Our target is a bacterial toxin, with this sequence: MYEWDEDKEARNRAKHRIGFSSVWQFEWDTAVYERDDRYDYGEERFRAFGYIGERPFCLVYTPRGENLRIISLRPMHEKEARRYGISKR

Our starting binder was this nanobody: EVQLVESGGGLVQPGGSLRLSCAASDYTFSAYYFGWYRQAPGKGREFVAAILNPRSINYADSVKGRFTISRDNSKNTVYLQMNSLRAEDTAVYYCAAQNLSNPDDKYWGQGTQVTVSS

This is the structural model for those sequences.
């Protein structure tokens, strides 16, 4: 279902102090979505801005067959949260 | 629990089109990652297409450009539009729904037969 590269997960955990397994608590049904067109990644990448618990997060993912591949997961910055209308609750 | 019912299968000539539907019985339809899979006789199940939302869609390379997946949340239905059908598309097509918040919450339909033959 969810999949990821273990080296990227380790780097994400070190940098943002959250592991990719927290995606199971991500609130998909109220998230704000956008396509990540900033670069040509060789695949379509997407961002979802949504809650894990009371905190807003930015989740970067790509569909890969029957799986969603998790690329990064981090708390949203305050300015970013205001832009997308999703703040700590 | 989610129940999934596929429909729209049938016999069609090469180059023809069919539209498959997958009706879901649950009010929480929007919280699921939906997919279409297929299984030909003597082969394993093969991924065809999946959709989270209209912007998060994935296709198997073998169907890109010919098949289109979509979902209508107001009707709790997922569709697979199949164009330019080929003999190798012959299979039973299954709809599946995976809850994005619970790994144990995955459901399958019974399947619908698609046969492409002259």

Every effect on binding here was estimated from computed structures, and none has been tested experimentally. Residues are numbered sequentially along each chain, not by an antibody scheme.

The site was a patch of strands and loops rich in aromatic side chains. The nanobody's CDR2 lay against the toxin's W28, F46, Y61 and P63, while CDR3 reached M1, Y2, W24 and W28. CDR1 and the framework met the toxin's G65–E66 loop. Each mutant was built on the best design so far, which I'll call the reference, and compared with it.

We begin with S101T, at a CDR3 serine that grazed the toxin's W24 and F26. The model said this greatly weakened the interface. No reliable pose emerged, so I can only guess that threonine's extra methyl crowded the loop.

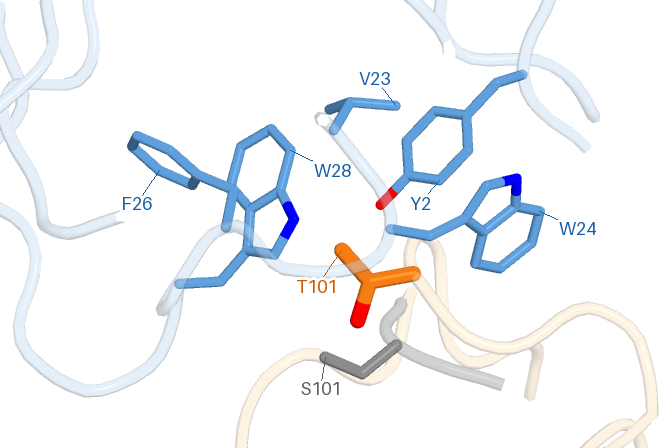
S101T near toxin W24 and F26, with the old side chain gray, the new one orange and toxin residues blue. Only one of the repeated predictions is pictured each time, with dashes for its possible hydrogen bonds; only those that persist from model to model count as bonds in the text.

Next came Y33F with L52P. The binder's Y33 had touched toxin M1, E66 and L68 and hydrogen-bonded to the G65 backbone, while L52 rested on toxin W28 and Y61. The predicted outcome was a large loss of binding, with no dependable pose. Either the missing hydroxyl or proline's constraint on the backbone could have been responsible.

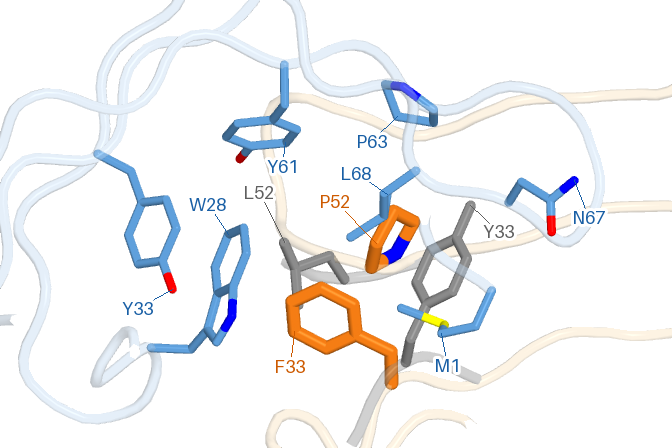
Y33F and L52P beside toxin M1, W28, Y61 and L68.

Then came S30R, N58H and L100W. S30 had brushed toxin D29, N58 lay against toxin P63, and L100 contacted toxin M1 and W28, with a backbone hydrogen bond to Y2. By the model's account, the trio likely diminished binding severely. The complex was unresolved, and any of these larger side chains might have been hard to accommodate.

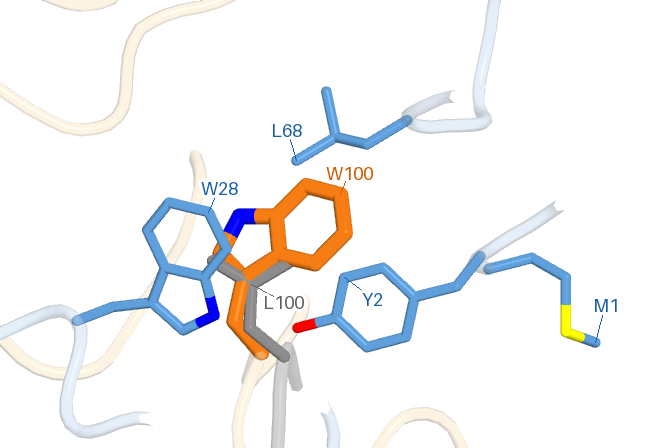
L100W among toxin M1, Y2, W28 and L68.

Another mutant combined N58H, Q98V and N102Y, at residues that met toxin P63, M1 and, faintly, W24, respectively. The model said it weakened the interface. Without a trustworthy pose, the contacts offered no explanation.

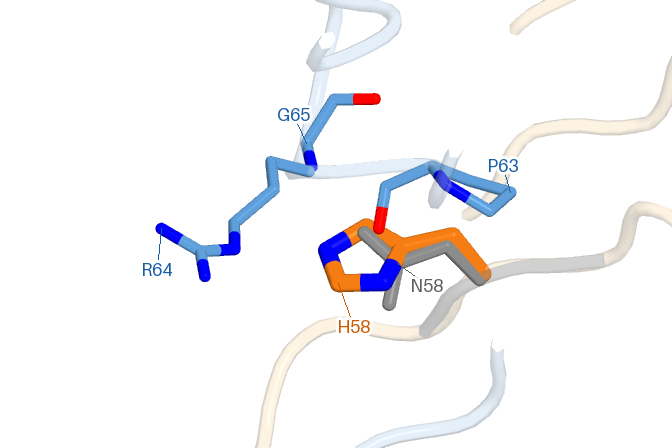
N58H beside toxin P63, R64 and G65.

Now consider R55K, S56H and S101D. R55 had skimmed toxin F46, S56 sat against toxin F46 and Y61 and hydrogen-bonded to the latter, and S101 grazed toxin W24 and F26. The computed outcome was a steep loss of binding. The binder could not be placed reliably, perhaps because of bulk at 56 or a charge beside the aromatic rings at 101.

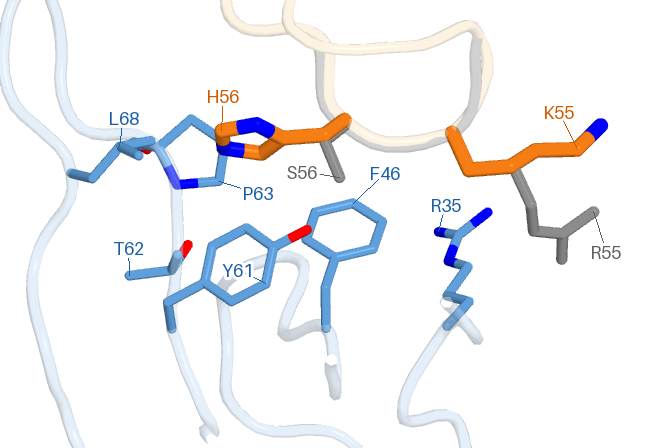
S56H and R55K near toxin R35, F46 and Y61.

R55M changed only that arginine at the edge of toxin F46. From what the model said, it likely enhanced binding, and it became the reference. The methionine settled against the toxin's Y33, E34 and F46. Its flexible, uncharged side chain probably suited those rings better than arginine, whose charged tip is costly to take out of water.

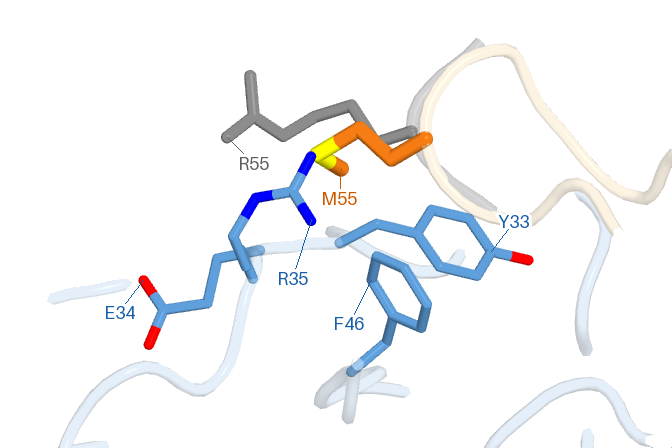
R55M with toxin Y33, E34, R35 and F46.

On that background came S30A, L52P and N102A. L52 had rested on toxin W28 and Y61, while S30 and N102 just reached toxin D29 and W24, respectively. The model said the interface was much weaker and gave no convincing pose. Proline was again a suspect, though it was never tested alone.

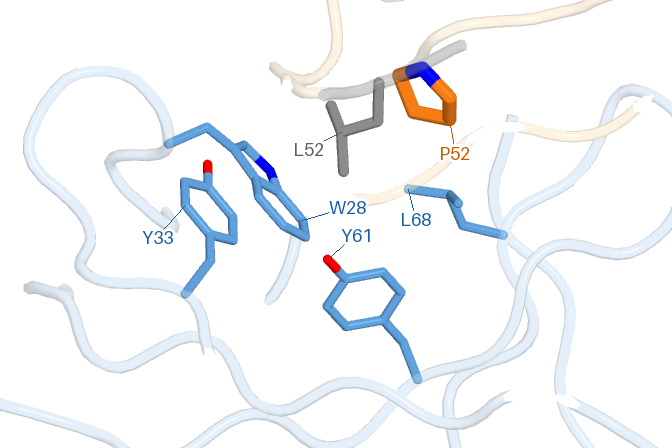
L52P among toxin W28, Y33, Y61 and L68.

L52I swapped the same leucine, on toxin W28 and Y61, for its isomer. The predicted outcome was a loss of binding. Isoleucine touched toxin L68 instead, and although the binder's Y33 gained contact with toxin E66, the binder's K106 lost its salt bridge to that glutamate. Branching nearer the backbone apparently fitted the aromatic pair less well.

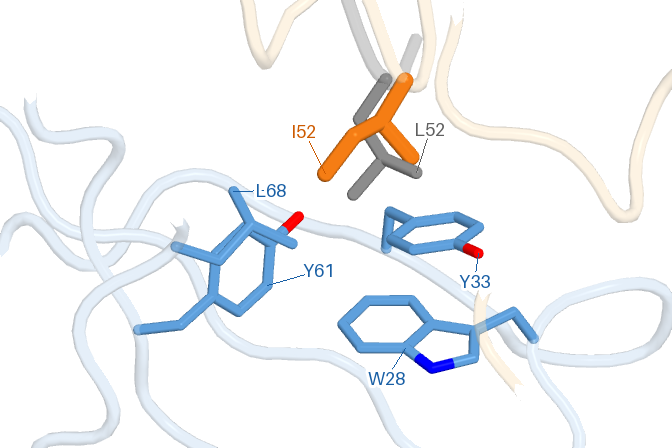
L52I with toxin W28, Y61 and L68.

Q98N and L102's introduction by N102L came together in CDR3, where Q98 had contacted toxin M1 and N102 had brushed toxin W24. According to the model, the pair likely enhanced binding, and both substitutions were carried forward. The new residues touched the same partners as the old, so the contacts did not explain the gain, and neither can take the credit alone.

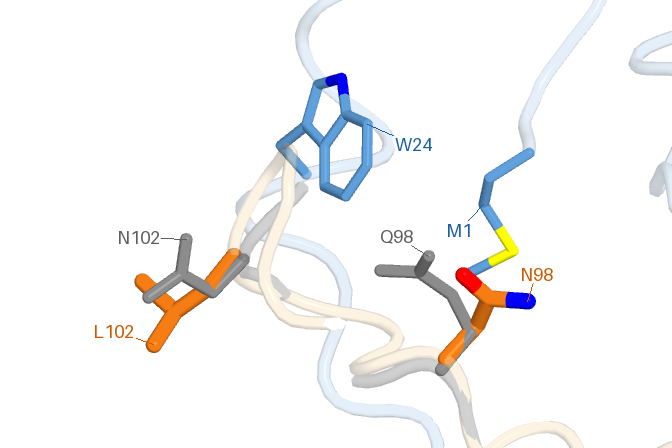
Q98N and N102L near toxin M1 and W24.

M55R and L102R put arginines in place of the methionine on toxin Y33, E34 and F46 and the leucine bordering toxin W24. The model said they sharply weakened the interface. The binder adopted a different pose, with R55 on toxin W24 and R102 lacking any consistent partner. That fitted a preference for methionine at 55, though the second charge may also have mattered.

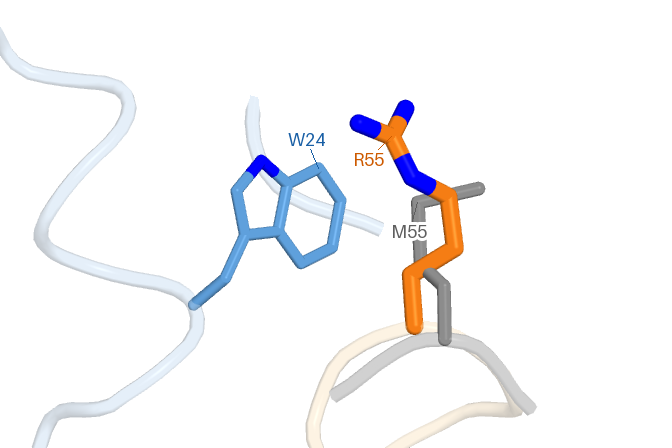
M55R beside toxin W24, with the old binder laid onto the new pose.

F34M altered a CDR1 residue with no lasting toxin contact. The computed outcome was no real change in binding, so the reference stayed. Methionine found no partner either, and a hydrogen bond from the binder's Y37 to toxin E66 disappeared without evident cost.

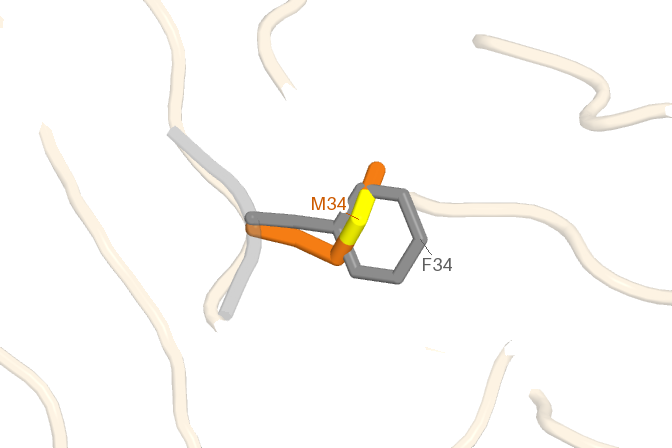
F34M, with no toxin residue close enough to draw.

Then came Y33N, S56E and N58W. The binder's Y33 by now lay against toxin M1, N67 and L68. S56 touched toxin F46 and hydrogen-bonded to Y61, while N58 touched toxin P63 and hydrogen-bonded to the G65 backbone. The model suggested that binding likely fell a long way. It found no reliable pose, so a lost ring, a new charge and added bulk all remained possible causes.

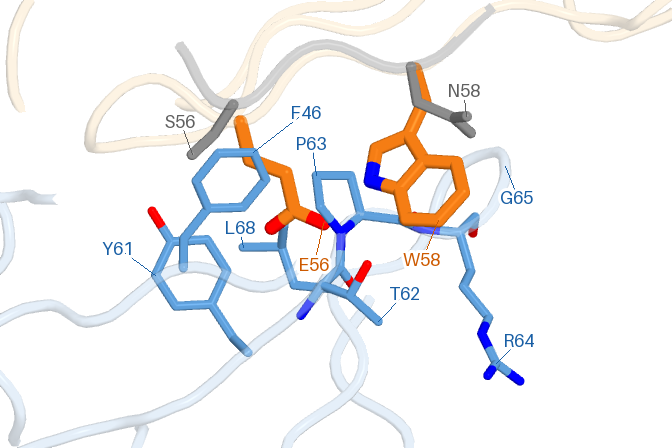
N58W and S56E near toxin F46, Y61, P63 and G65.

Y33R, S56V and N98D replaced that same tyrosine on toxin M1, N67 and L68, the serine on toxin F46 and Y61, and the asparagine on toxin M1. The predicted outcome was a gain in binding, and all three entered the reference. R33 hydrogen-bonded to the toxin's E66 backbone, D98 stayed on toxin M1, and V56 nestled among toxin W28, Y33, Y61 and L68. M55 added contact with toxin R35 and a backbone hydrogen bond to Y61, and N58 bonded to the toxin's N67 backbone, while L52 let go of toxin Y61. Valine plausibly traded serine's hydrogen bond for better hydrophobic packing, but no mutant isolated its contribution.

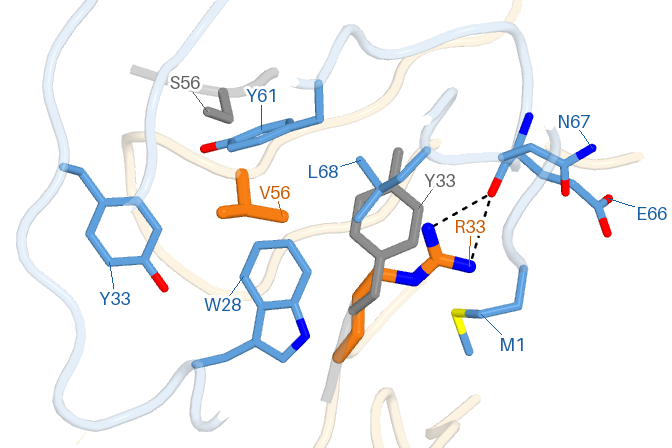
S56V and Y33R with toxin W28, Y33, Y61, E66 and L68.

Next were S30G, A31G and L52Y. S30 had grazed toxin D29, A31 had no regular partner, and L52 rested on toxin W28. The model said the interface weakened greatly. Y52 moved to toxin L68, both glycines skimmed toxin D29, and G30 also brushed W28. N58 regained toxin P63, but L100 lost its packing against toxin Y2. The glycines may have loosened CDR1 while tyrosine disturbed the fit.

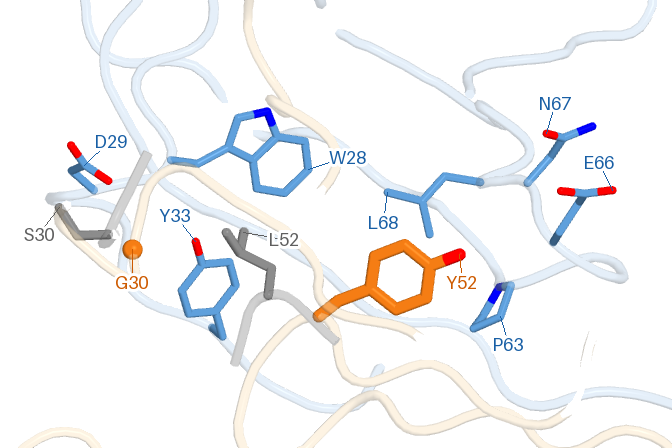
L52Y and S30G near toxin W28, D29 and L68.

F34M was tried on this reference too, where F34 still had no stable toxin contact. From what the model said, it likely had no effect on binding, and it was not kept. Methionine also stayed out of contact, which probably explained the tolerance.

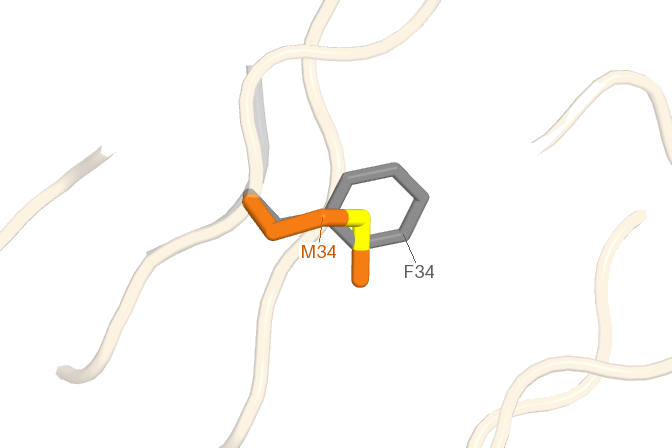
F34M, with no toxin residue within drawing range.

L52Y then appeared alone, replacing the leucine on toxin W28. The model said it weakened the interface. Tyrosine lay against toxin M1 and L68 and hydrogen-bonded to the M1 backbone. R33 also reached toxin M1, and N53 bonded to the toxin's W28 backbone. However, N53 lost toxin Y33, and M55 lost toxin E34 and R35. The larger ring seemingly won its contacts at the expense of neighboring CDR2 packing.

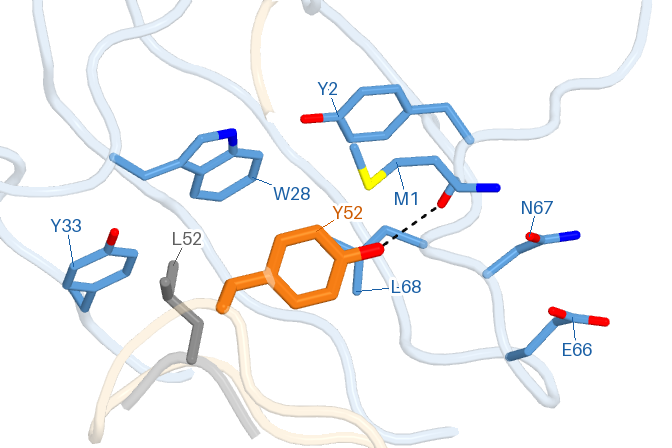
L52Y among toxin M1, W28, Y33 and L68.

S30Y, S101F and L102Y put rings at three positions of light contact: S30 by toxin D29, S101 by toxin W24, F26 and W28, and L102 by toxin W24. The predicted outcome was a heavy loss of binding, with no credible pose. Crowding at 101 would agree with the threonine result, though the other rings could have contributed.

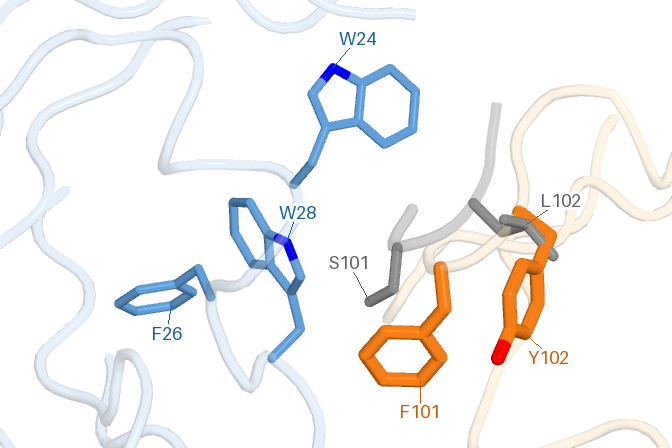
S101F and L102Y beside toxin W24, F26 and W28.

Another mutant carried R33N, N53W and N99I. R33 had hydrogen-bonded to the toxin's E66 backbone, N53 leaned on toxin Y33, and N99 brushed toxin M1 and W24. By the model's account, these likely diminished binding drastically. The placement was too uncertain to show why.

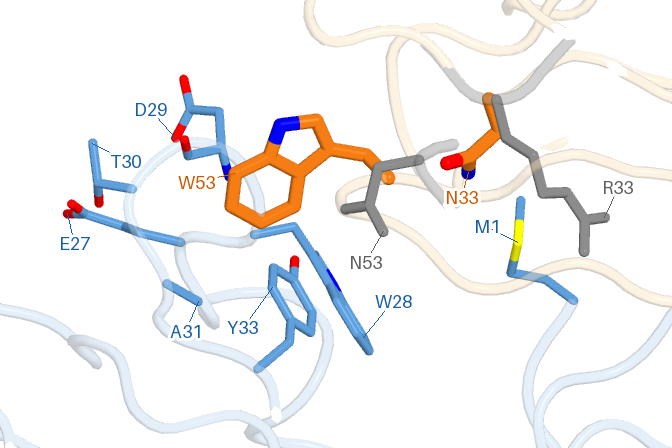
N53W and R33N near toxin M1, W28 and Y33.

S30R, V56Q and N99V changed the serine grazing toxin D29, the valine among toxin W28, Y33, Y61 and L68, and the asparagine skirting toxin M1 and W24. The model said they greatly weakened the interface, leaving no dependable pose. A longer, polar glutamine may have suited valine's hydrophobic niche poorly, but it did not come alone.

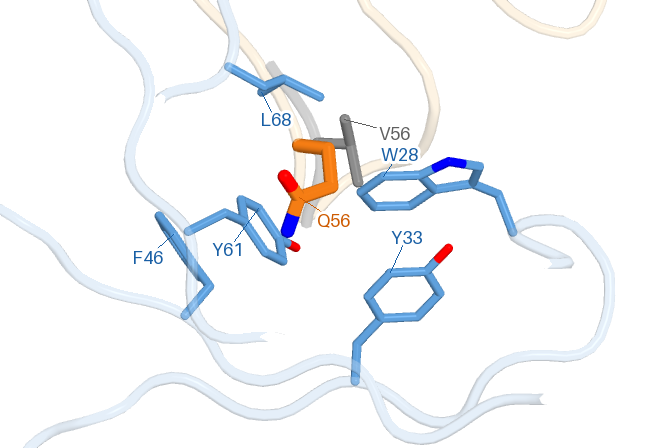
V56Q among toxin W28, Y33, F46, Y61 and L68.

The best design therefore carried Y33R, R55M, S56V, Q98D and N102L. It had a confidently modeled interface and was predicted to bind far better than the start. Here is its sequence: EVQLVESGGGLVQPGGSLRLSCAASDYTFSAYRFGWYRQAPGKGREFVAAILNPMVINYADSVKGRFTISRDNSKNTVYLQMNSLRAEDTAVYYCAADNLSLPDDKYWGQGTQVTVSS

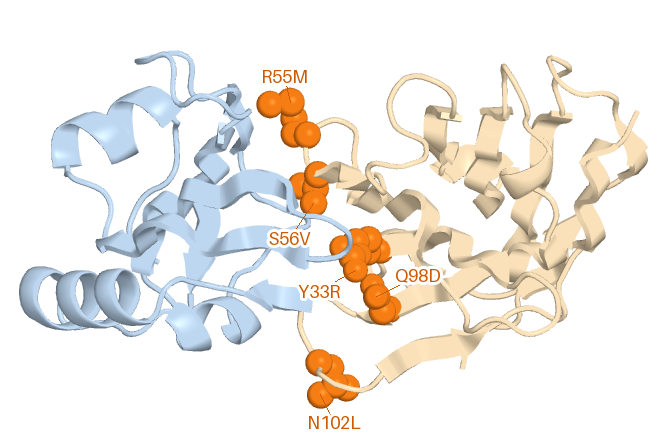
The final complex, with the toxin pale blue, the binder pale orange and side chains that differ from the start as orange spheres.

So what does this toxin want from a binder? The predictions favored aliphatic side chains against its aromatic patch: leucine at 52 on toxin W28, methionine at 55 across toxin Y33, E34, R35 and F46, and compact valine at 56 among toxin W28, Y33, Y61 and L68. In CDR3, L100 covered toxin M1, Y2, W28 and L68, and P103 met toxin W24. Around that core, polar R33 and N58 hydrogen-bonded to the toxin's backbone from G65 to N67, beside the binder's F47, while D98 touched toxin M1. Of the retained substitutions, only R55M showed its predicted benefit alone.

The predictions argued against isoleucine or tyrosine at 52, and against enlarging S101 even to threonine. Less certainly, because they came in combinations, they disfavored proline at 52, larger polar residues at 56, and bulky rings at 58 or 100. Above all, they favored hydrophobic side chains of a fitting shape over simply bigger ones.